Interviewer: The target is the protein-export protein SecB from an Alphaproteobacteria bacterium: MPAPAPESGQDENAPRLQILAQYVRDLSFENPGAPNFRLPEGEQPEMKISISVDVRESQGDNKISEVGLKINATLAHKDAKLFIAEMDYTGLVQLENIPEDNKRPILLVEVPRQLFPFARKILHDVTRDGGWPPVLLDPIDFMQLYRAEQEKKAKEQNSQALPDLPNV

The starting nanobody, numbered sequentially rather than by an antibody scheme, is: QVQLVESGGGLVQPGGSLRLSCVASGFTLSNYGMNWFRQAPGKEREFVAGVLLYPEFTYYADSVKGRFTVSRDDAKNTVYLQMNSLKPEDTGVYYCKRLSNPPPYDLWGQGTQVTVSS

The two are predicted to dock like this:
Amino acid sequence: MPAPAPESGQDENAPRLQILAQYVRDLSFENPGAPNFRLPEGEQPEMKISISVDVRESQGDNKISEVGLKINATLAHKDAKLFIAEMDYTGLVQLENIPEDNKRPILLVEVPRQLFPFARKILHDVTRDGGWPPVLLDPIDFMQLYRAEQEKKAKEQNSQALPDLPNV
Amino acid sequence: QVQLVESGGGLVQPGGSLRLSCVASGFTLSNYGMNWFRQAPGKEREFVAGVLLYPEFTYYADSVKGRFTVSRDDAKNTVYLQMNSLKPEDTGVYYCKRLSNPPPYDLWGQGTQVTVSS
């Protein structure tokens, strides 16, 4: 029996998201609170965390995009900063056979979800190595964040960053 | 042992329904997109349905739209393919595939037979 002829290019037309590479594009950690890791009795520091997603050079089905998961974490007490962590954890992404109107939601939702565990670990490790109780972020629902950002755009009055996340 | 195991195939009459399961072991399913393929005797494998990490991102071959539904249950490490209104043309071996990075490391299941005939 000869090998069957290809039915068509159906397997070559399957939808696929591929992260070709991931990397720390930028990471900074400032530790002005060291070596004084304890606060006066009865006082609590304040943590502020912000997360955003940046898409760069997104084009057509065969084009490559960078998707940057940006995380900023600042620990402060009154007006004094104790540590400042900033990172851009980036994926190099190729989309195959994805309808054009679905590409941006996938880049802003699906890709950051896949990058998040790695960025989460980096933040945990750098704060631990900084001498602090390590910061371990809760899971993030990037679909919910995307929908919230679309609602803000519909109001046309505000161009605000994503909401800060709760302290972990 | 990293593997995918399909189940739920069988013999069914035209117009009937089947639900296929694809159970992952040795890795966490929630980290991967998953596709279903099928292969009829003497034909190439063809894409049937797929789901990315978020269940809202689902895709279907034109031949199955409206009849098949793909879903995932990450708590059970399982992907499902609900097949309704089955036709003789749906007959074949159904495989699930984990979408790996890079693609040559994609993981395939062993397949489950679906036969639609009177």

Designer: Every structure and binding outcome here comes from computation, not experiment.

Interviewer: Is the nanobody predicted to tolerate Leu53Ser with Pro103Glu without losing affinity?

Designer: No, predicted affinity falls, so the starting design stays. Originally, Leu53 in CDR2 rests against the target's helical Glu110, Arg113 and Gln114, while Pro103 in CDR3 meets its strand residues Arg16 and Gln18. The variant has no reliable pose, leaving the cause unclear.

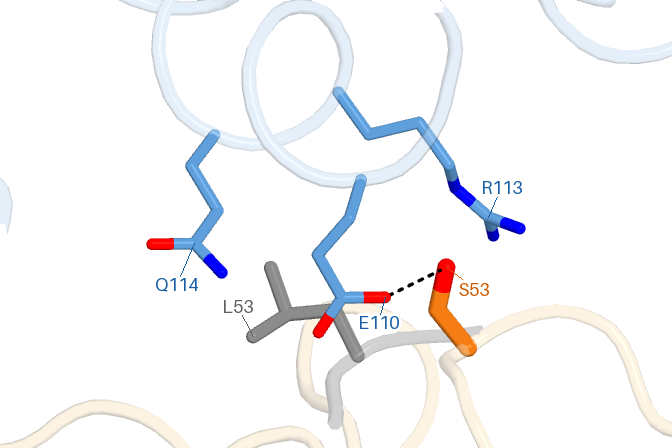
Leu53Ser beside target Glu110, Arg113 and Gln114, with the old side chain gray, the new one orange and target residues blue. Only one of the repeated predictions is pictured each time, with dashes for its possible hydrogen bonds; the text counts only contacts that most of the models share.

Interviewer: What would you expect Tyr54Glu with Leu99Asn to do to binding?

Designer: Probably strengthen it, making this the current lead. In CDR2, Tyr54 lies against target Arg113 and hydrogen-bonds to the Phe142 backbone. Glu54 gives up that bond but forms a salt bridge with Arg113, despite sitting near the target's negative Glu110. In CDR3, Leu99 only grazes the target, whereas Asn99 hydrogen-bonds to its Pro15 backbone and leans on Arg16. Either polar gain could be responsible.

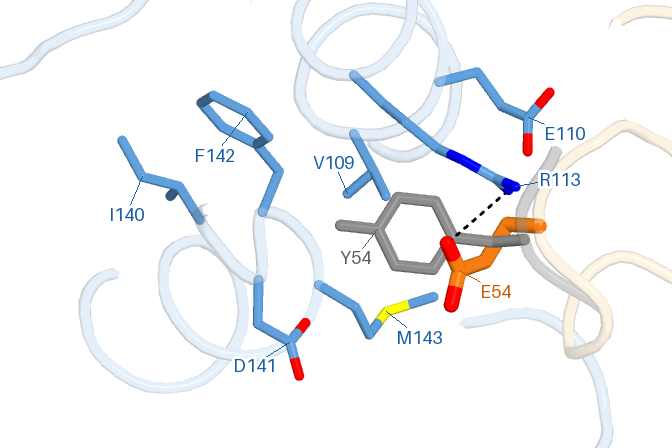
Tyr54Glu among target Val109, Glu110, Arg113, Phe142 and Met143.

Interviewer: Tell me if Leu52Phe with Leu53Ser compromises binding.

Designer: It doesn't; predicted binding strengthens, and both substitutions join the current lead. Leu52 touches only target Ile106, while the larger Phe52 also reaches Leu17, Ile98 and Glu110, plausibly filling a largely hydrophobic space. Ser53 trades leucine's packing for side-chain hydrogen bonds to target Glu110 and Arg113. Its earlier appearance in a weaker variant suggests that context matters.

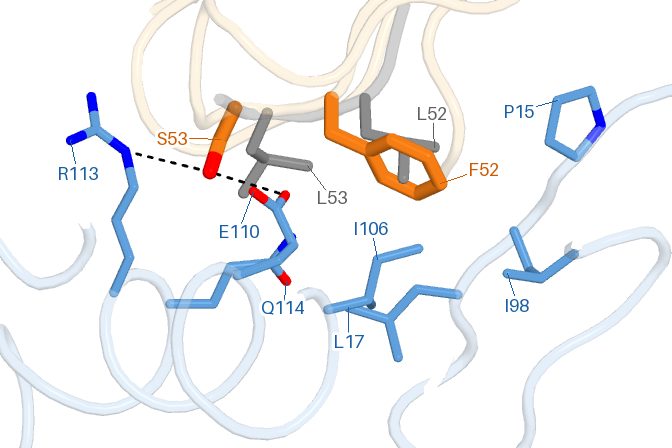
Leu52Phe and Leu53Ser with target Leu17, Ile98, Ile106, Glu110 and Arg113.

Interviewer: Is the Phe52Thr and Ser53Gly variant expected to keep, gain or lose binding?

Designer: Likely to lose a great deal, so the current lead stands. No dependable pose emerges. Still, threonine is too small to span the target surface that Phe52 covers, and glycine lacks the hydroxyl that bonds to target Glu110 and Arg113.

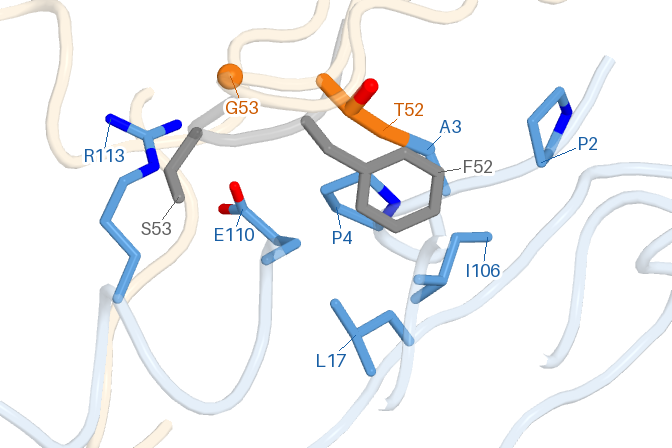
Phe52Thr and Ser53Gly near target Leu17, Ile106, Glu110 and Arg113.

Interviewer: Would Glu54Phe with Phe57Ile be a gain or a loss?

Designer: A large predicted loss, and neither is kept. Phenylalanine cannot replace Glu54's salt bridge to target Arg113. Isoleucine may also cover less than Phe57, whose ring lies across the target's Pro105, Ile106, Val109, Glu110 and Met143. With the pose uncertain, both explanations are inferences.

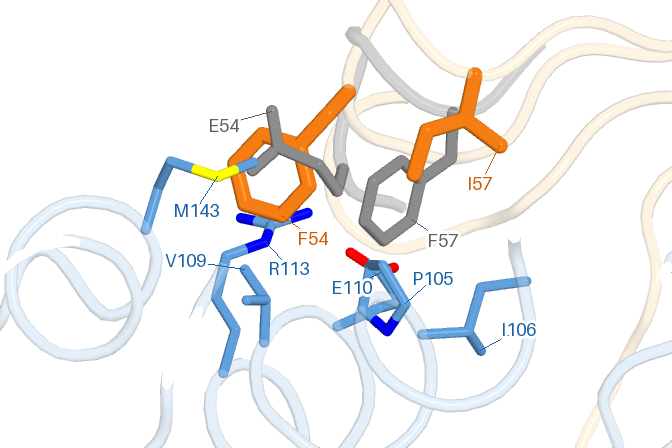
Glu54Phe and Phe57Ile beside target Pro105, Ile106, Val109, Arg113 and Met143.

Interviewer: I'm tempted to drop Pro103Glu with Pro104Ser. Would that mean missing a better binder?

Designer: Yes, keep it; it is predicted to bind better and becomes the current lead. Pro103 simply rests on target Arg16 and Gln18. Glu103 still meets Arg16 and adds a hydrogen bond to Gln18. Position 104 makes no lasting contact either way, although replacing two prolines may let CDR3 settle differently.

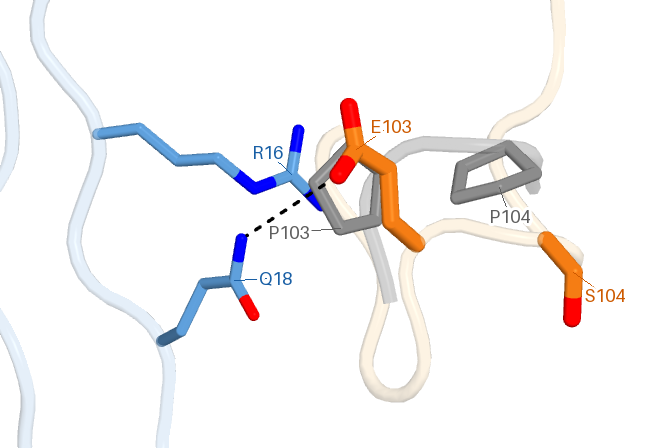
Pro103Glu and Pro104Ser near target Arg16 and Gln18.

Interviewer: Are Asn99Ile and Tyr105Asn tolerated together?

Designer: No, predicted affinity drops sharply, and the current lead stays. Asn99 now hydrogen-bonds to target Arg16, whereas nonpolar Ile99 merely brushes Leu17. The nanobody's Ser100 also loses its backbone bond to Arg16. Position 105 has no steady target contact before or after, but its substitution could affect the loop's shape.

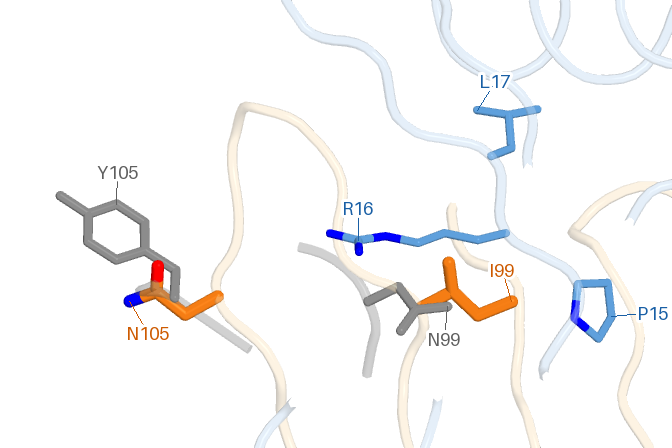
Asn99Ile and Tyr105Asn near target Pro15, Arg16 and Leu17.

Interviewer: What should Gly33Ala with Thr58Ile do to binding, if anything?

Designer: Probably nothing, and they aren't carried forward. Neither position, in CDR1 and CDR2 respectively, steadily touches the target before or after. Asn99 loses its hold on target Arg16 while the nanobody's Ser100 switches to a different hydrogen bond with it, so that Asn99 contact seems dispensable here.

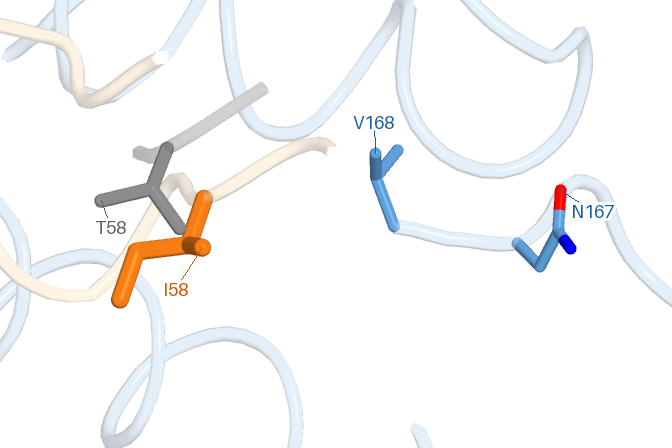
Thr58Ile with target Asn167 and Val168.

Interviewer: Tell me whether Glu56Val with Tyr59Thr compromises binding.

Designer: Yes, severely in the prediction, so both are discarded. In CDR2, Glu56 touches target Met143 and pairs with Arg147, while Tyr59 sits against the target's loop residues Pro15 and Pro99. Valine has no charge and threonine has less reach, which may explain the loss, though the variant cannot be placed with confidence.

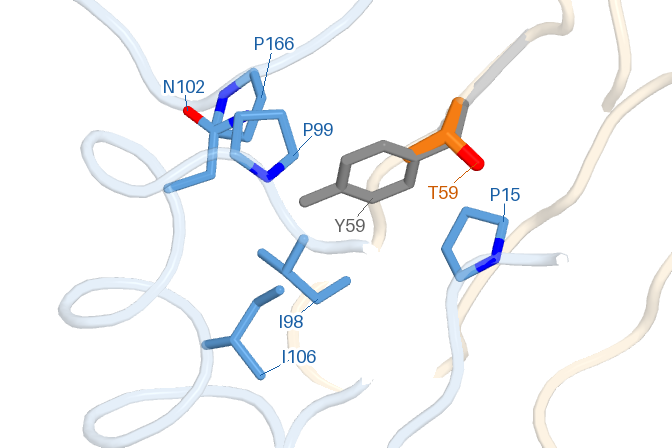
Tyr59Thr, laid onto the earlier design's pose, near target Pro15, Ile98 and Pro99.

Interviewer: Should Glu54Phe with Glu56Asp keep, gain or lose binding?

Designer: It is likely to lose heavily; the current lead remains. Again there is no trustworthy pose. Phe54 removes the charge facing target Arg113, and Asp56, though still negative, may be too short to reach Arg147. Both variants containing Phe54 fare badly, but neither isolates it.

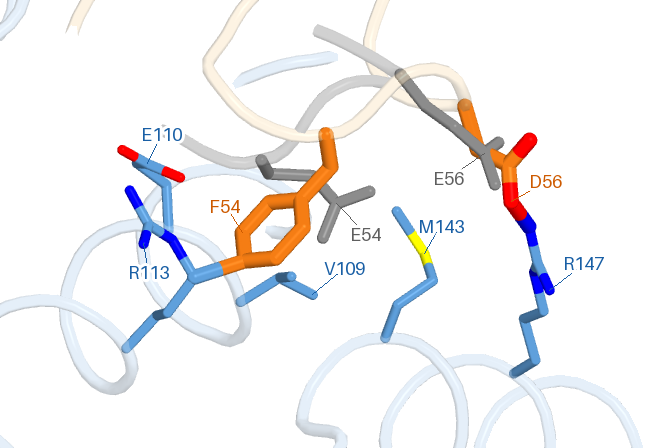
Glu54Phe and Glu56Asp near target Glu110, Arg113, Met143 and Arg147.

Interviewer: Would restoring two starting residues, through Glu54Tyr and Glu103Pro, be a gain or a loss?

Designer: A large computed loss, so both glutamates stay. Tyr54 regains its packing on target Arg113 and its bond to the Phe142 backbone, but forfeits the salt bridge. Pro103 touches target Gln18 without hydrogen-bonding to it. Together, the charged and polar partnerships appear to be worth more than the restored contacts.

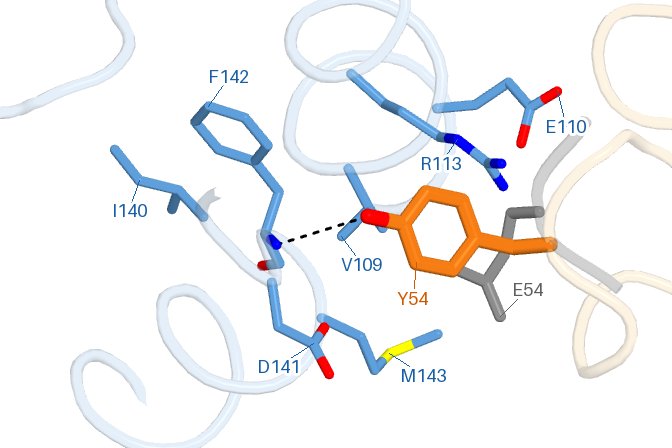
Glu54Tyr among target Val109, Glu110, Arg113, Phe142 and Met143.

Interviewer: If I drop Asn35Asp with Glu56Gln, do I miss a better binder?

Designer: No, drop it; predicted binding declines. Gln56 still touches target Met143, but a neutral hydrogen bond replaces the salt bridge to Arg147. In CDR1, Asn35 skims target Ala14 and Pro15, while Asp35 makes no steady contact. The nanobody's Phe52 also slips off target Pro15 and Ile98, so the missing charge may be only part of the cause.

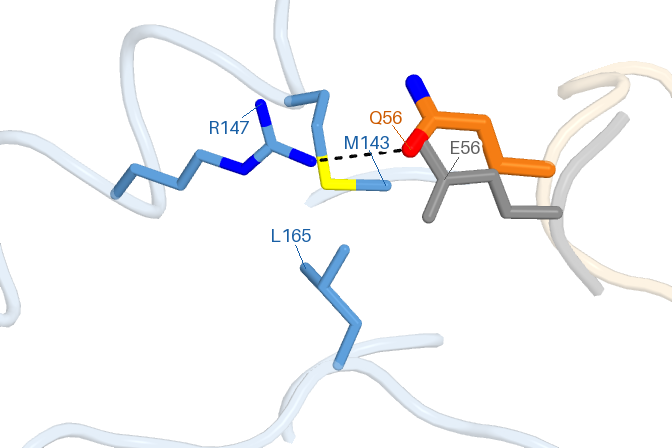
Glu56Gln beside target Met143 and Arg147.

Interviewer: Is Phe52Gly with Glu54Tyr tolerated without loss of affinity?

Designer: No, the modelled loss is large, and the current lead is unchanged. Phe52 spans the target's Pro15, Arg16, Leu17, Ile98, Ile106 and Glu110, whereas Gly52 scarcely reaches Glu110. Tyr54 packs against the target but loses the Arg113 salt bridge and the backbone bond to Glu110. The nanobody's Asn99 and Ser100 also release target Arg16, suggesting that the disturbance spreads to CDR3.

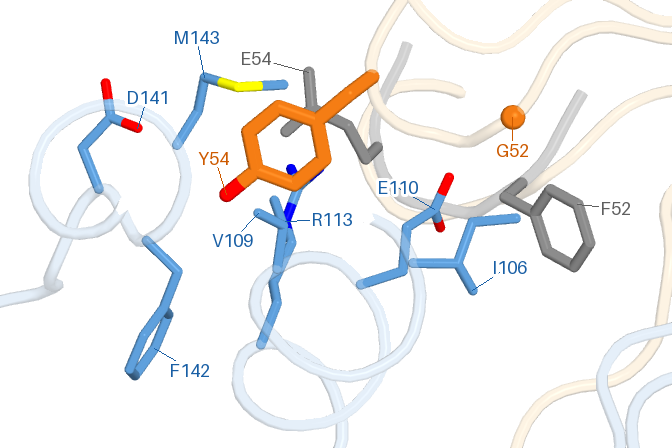
Phe52Gly and Glu54Tyr with target Ile106, Val109, Glu110, Arg113 and Met143.

Interviewer: What do you expect from Ser53Gly with Phe57Tyr?

Designer: Probably much weaker binding, so neither is adopted. Glycine removes Ser53's side-chain bonds to target Glu110 and Arg113 and may loosen CDR2. Tyrosine adds a hydroxyl to a ring that sits on mostly nonpolar target residues, including Ile106 and Val109. Without a convincing pose, I can't say which matters more.

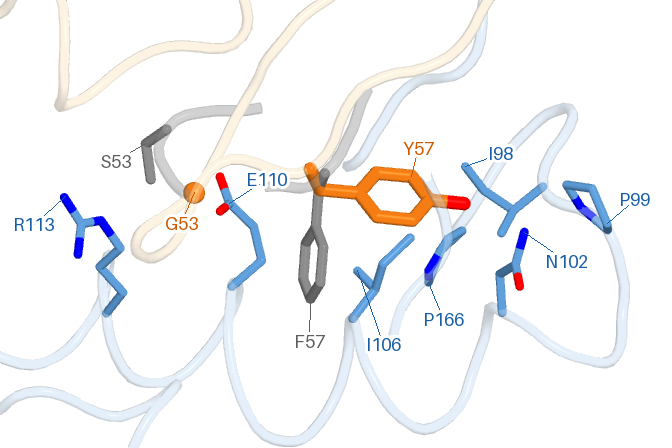
Ser53Gly and Phe57Tyr, laid onto the earlier design's pose, near target Ile106, Glu110 and Arg113.

Interviewer: Does Asn35Ile with Lys97Glu compromise binding?

Designer: Yes, greatly by prediction, and the current lead holds. Lys97 in CDR3 sits near the target's equally positive Arg16. Glu97 turns that into a salt bridge, but lies near the target's negative Asp11. Ile35 now presses on Arg16, while the nanobody's Asn99 loses it and Phe52 leaves target Pro15. These mixed changes don't clearly account for so large a drop.

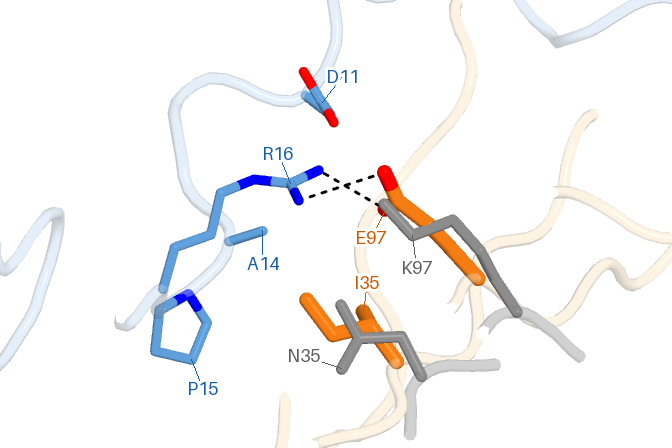
Lys97Glu and Asn35Ile near target Asp11, Ala14, Pro15 and Arg16.

Interviewer: Which design comes out best overall?

Designer: The one carrying Leu52Phe, Leu53Ser, Tyr54Glu, Leu99Asn, Pro103Glu and Pro104Ser. It is predicted to bind far better than the start, with moderate confidence in its interface: QVQLVESGGGLVQPGGSLRLSCVASGFTLSNYGMNWFRQAPGKEREFVAGVFSEPEFTYYADSVKGRFTVSRDDAKNTVYLQMNSLKPEDTGVYYCKRNSNPESYDLWGQGTQVTVSS

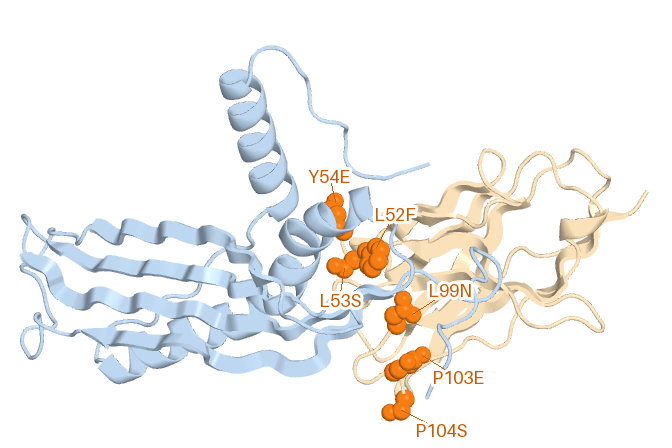
The final complex, with the target pale blue, the nanobody pale orange and side chains that differ from the start as orange spheres.

Interviewer: What does this target want from a binder?

Designer: In CDR2, the predictions favor phenylalanine at 52 and 57 against the hydrophobic surface around target Ile106, with Tyr59 on the neighboring prolines. They favor a small hydrogen-bonding serine at 53 for target Glu110 and Arg113, and glutamates at 54 and 56 for Arg113 and Arg147.

In CDR3, they favor polar partners for the target's strand: Asn99, Ser100 and Asp106 at Arg16, Glu103 at Gln18, and Asn101 at the Ile19 backbone.

They disfavor shrinking the CDR2 aromatics, putting glycine at 53, or removing the charges at 54 and 56. Nor does a new salt bridge guarantee a gain, as the Glu97 variant shows. Because every substitution comes paired with another, these preferences are firmer for combinations than for single residues.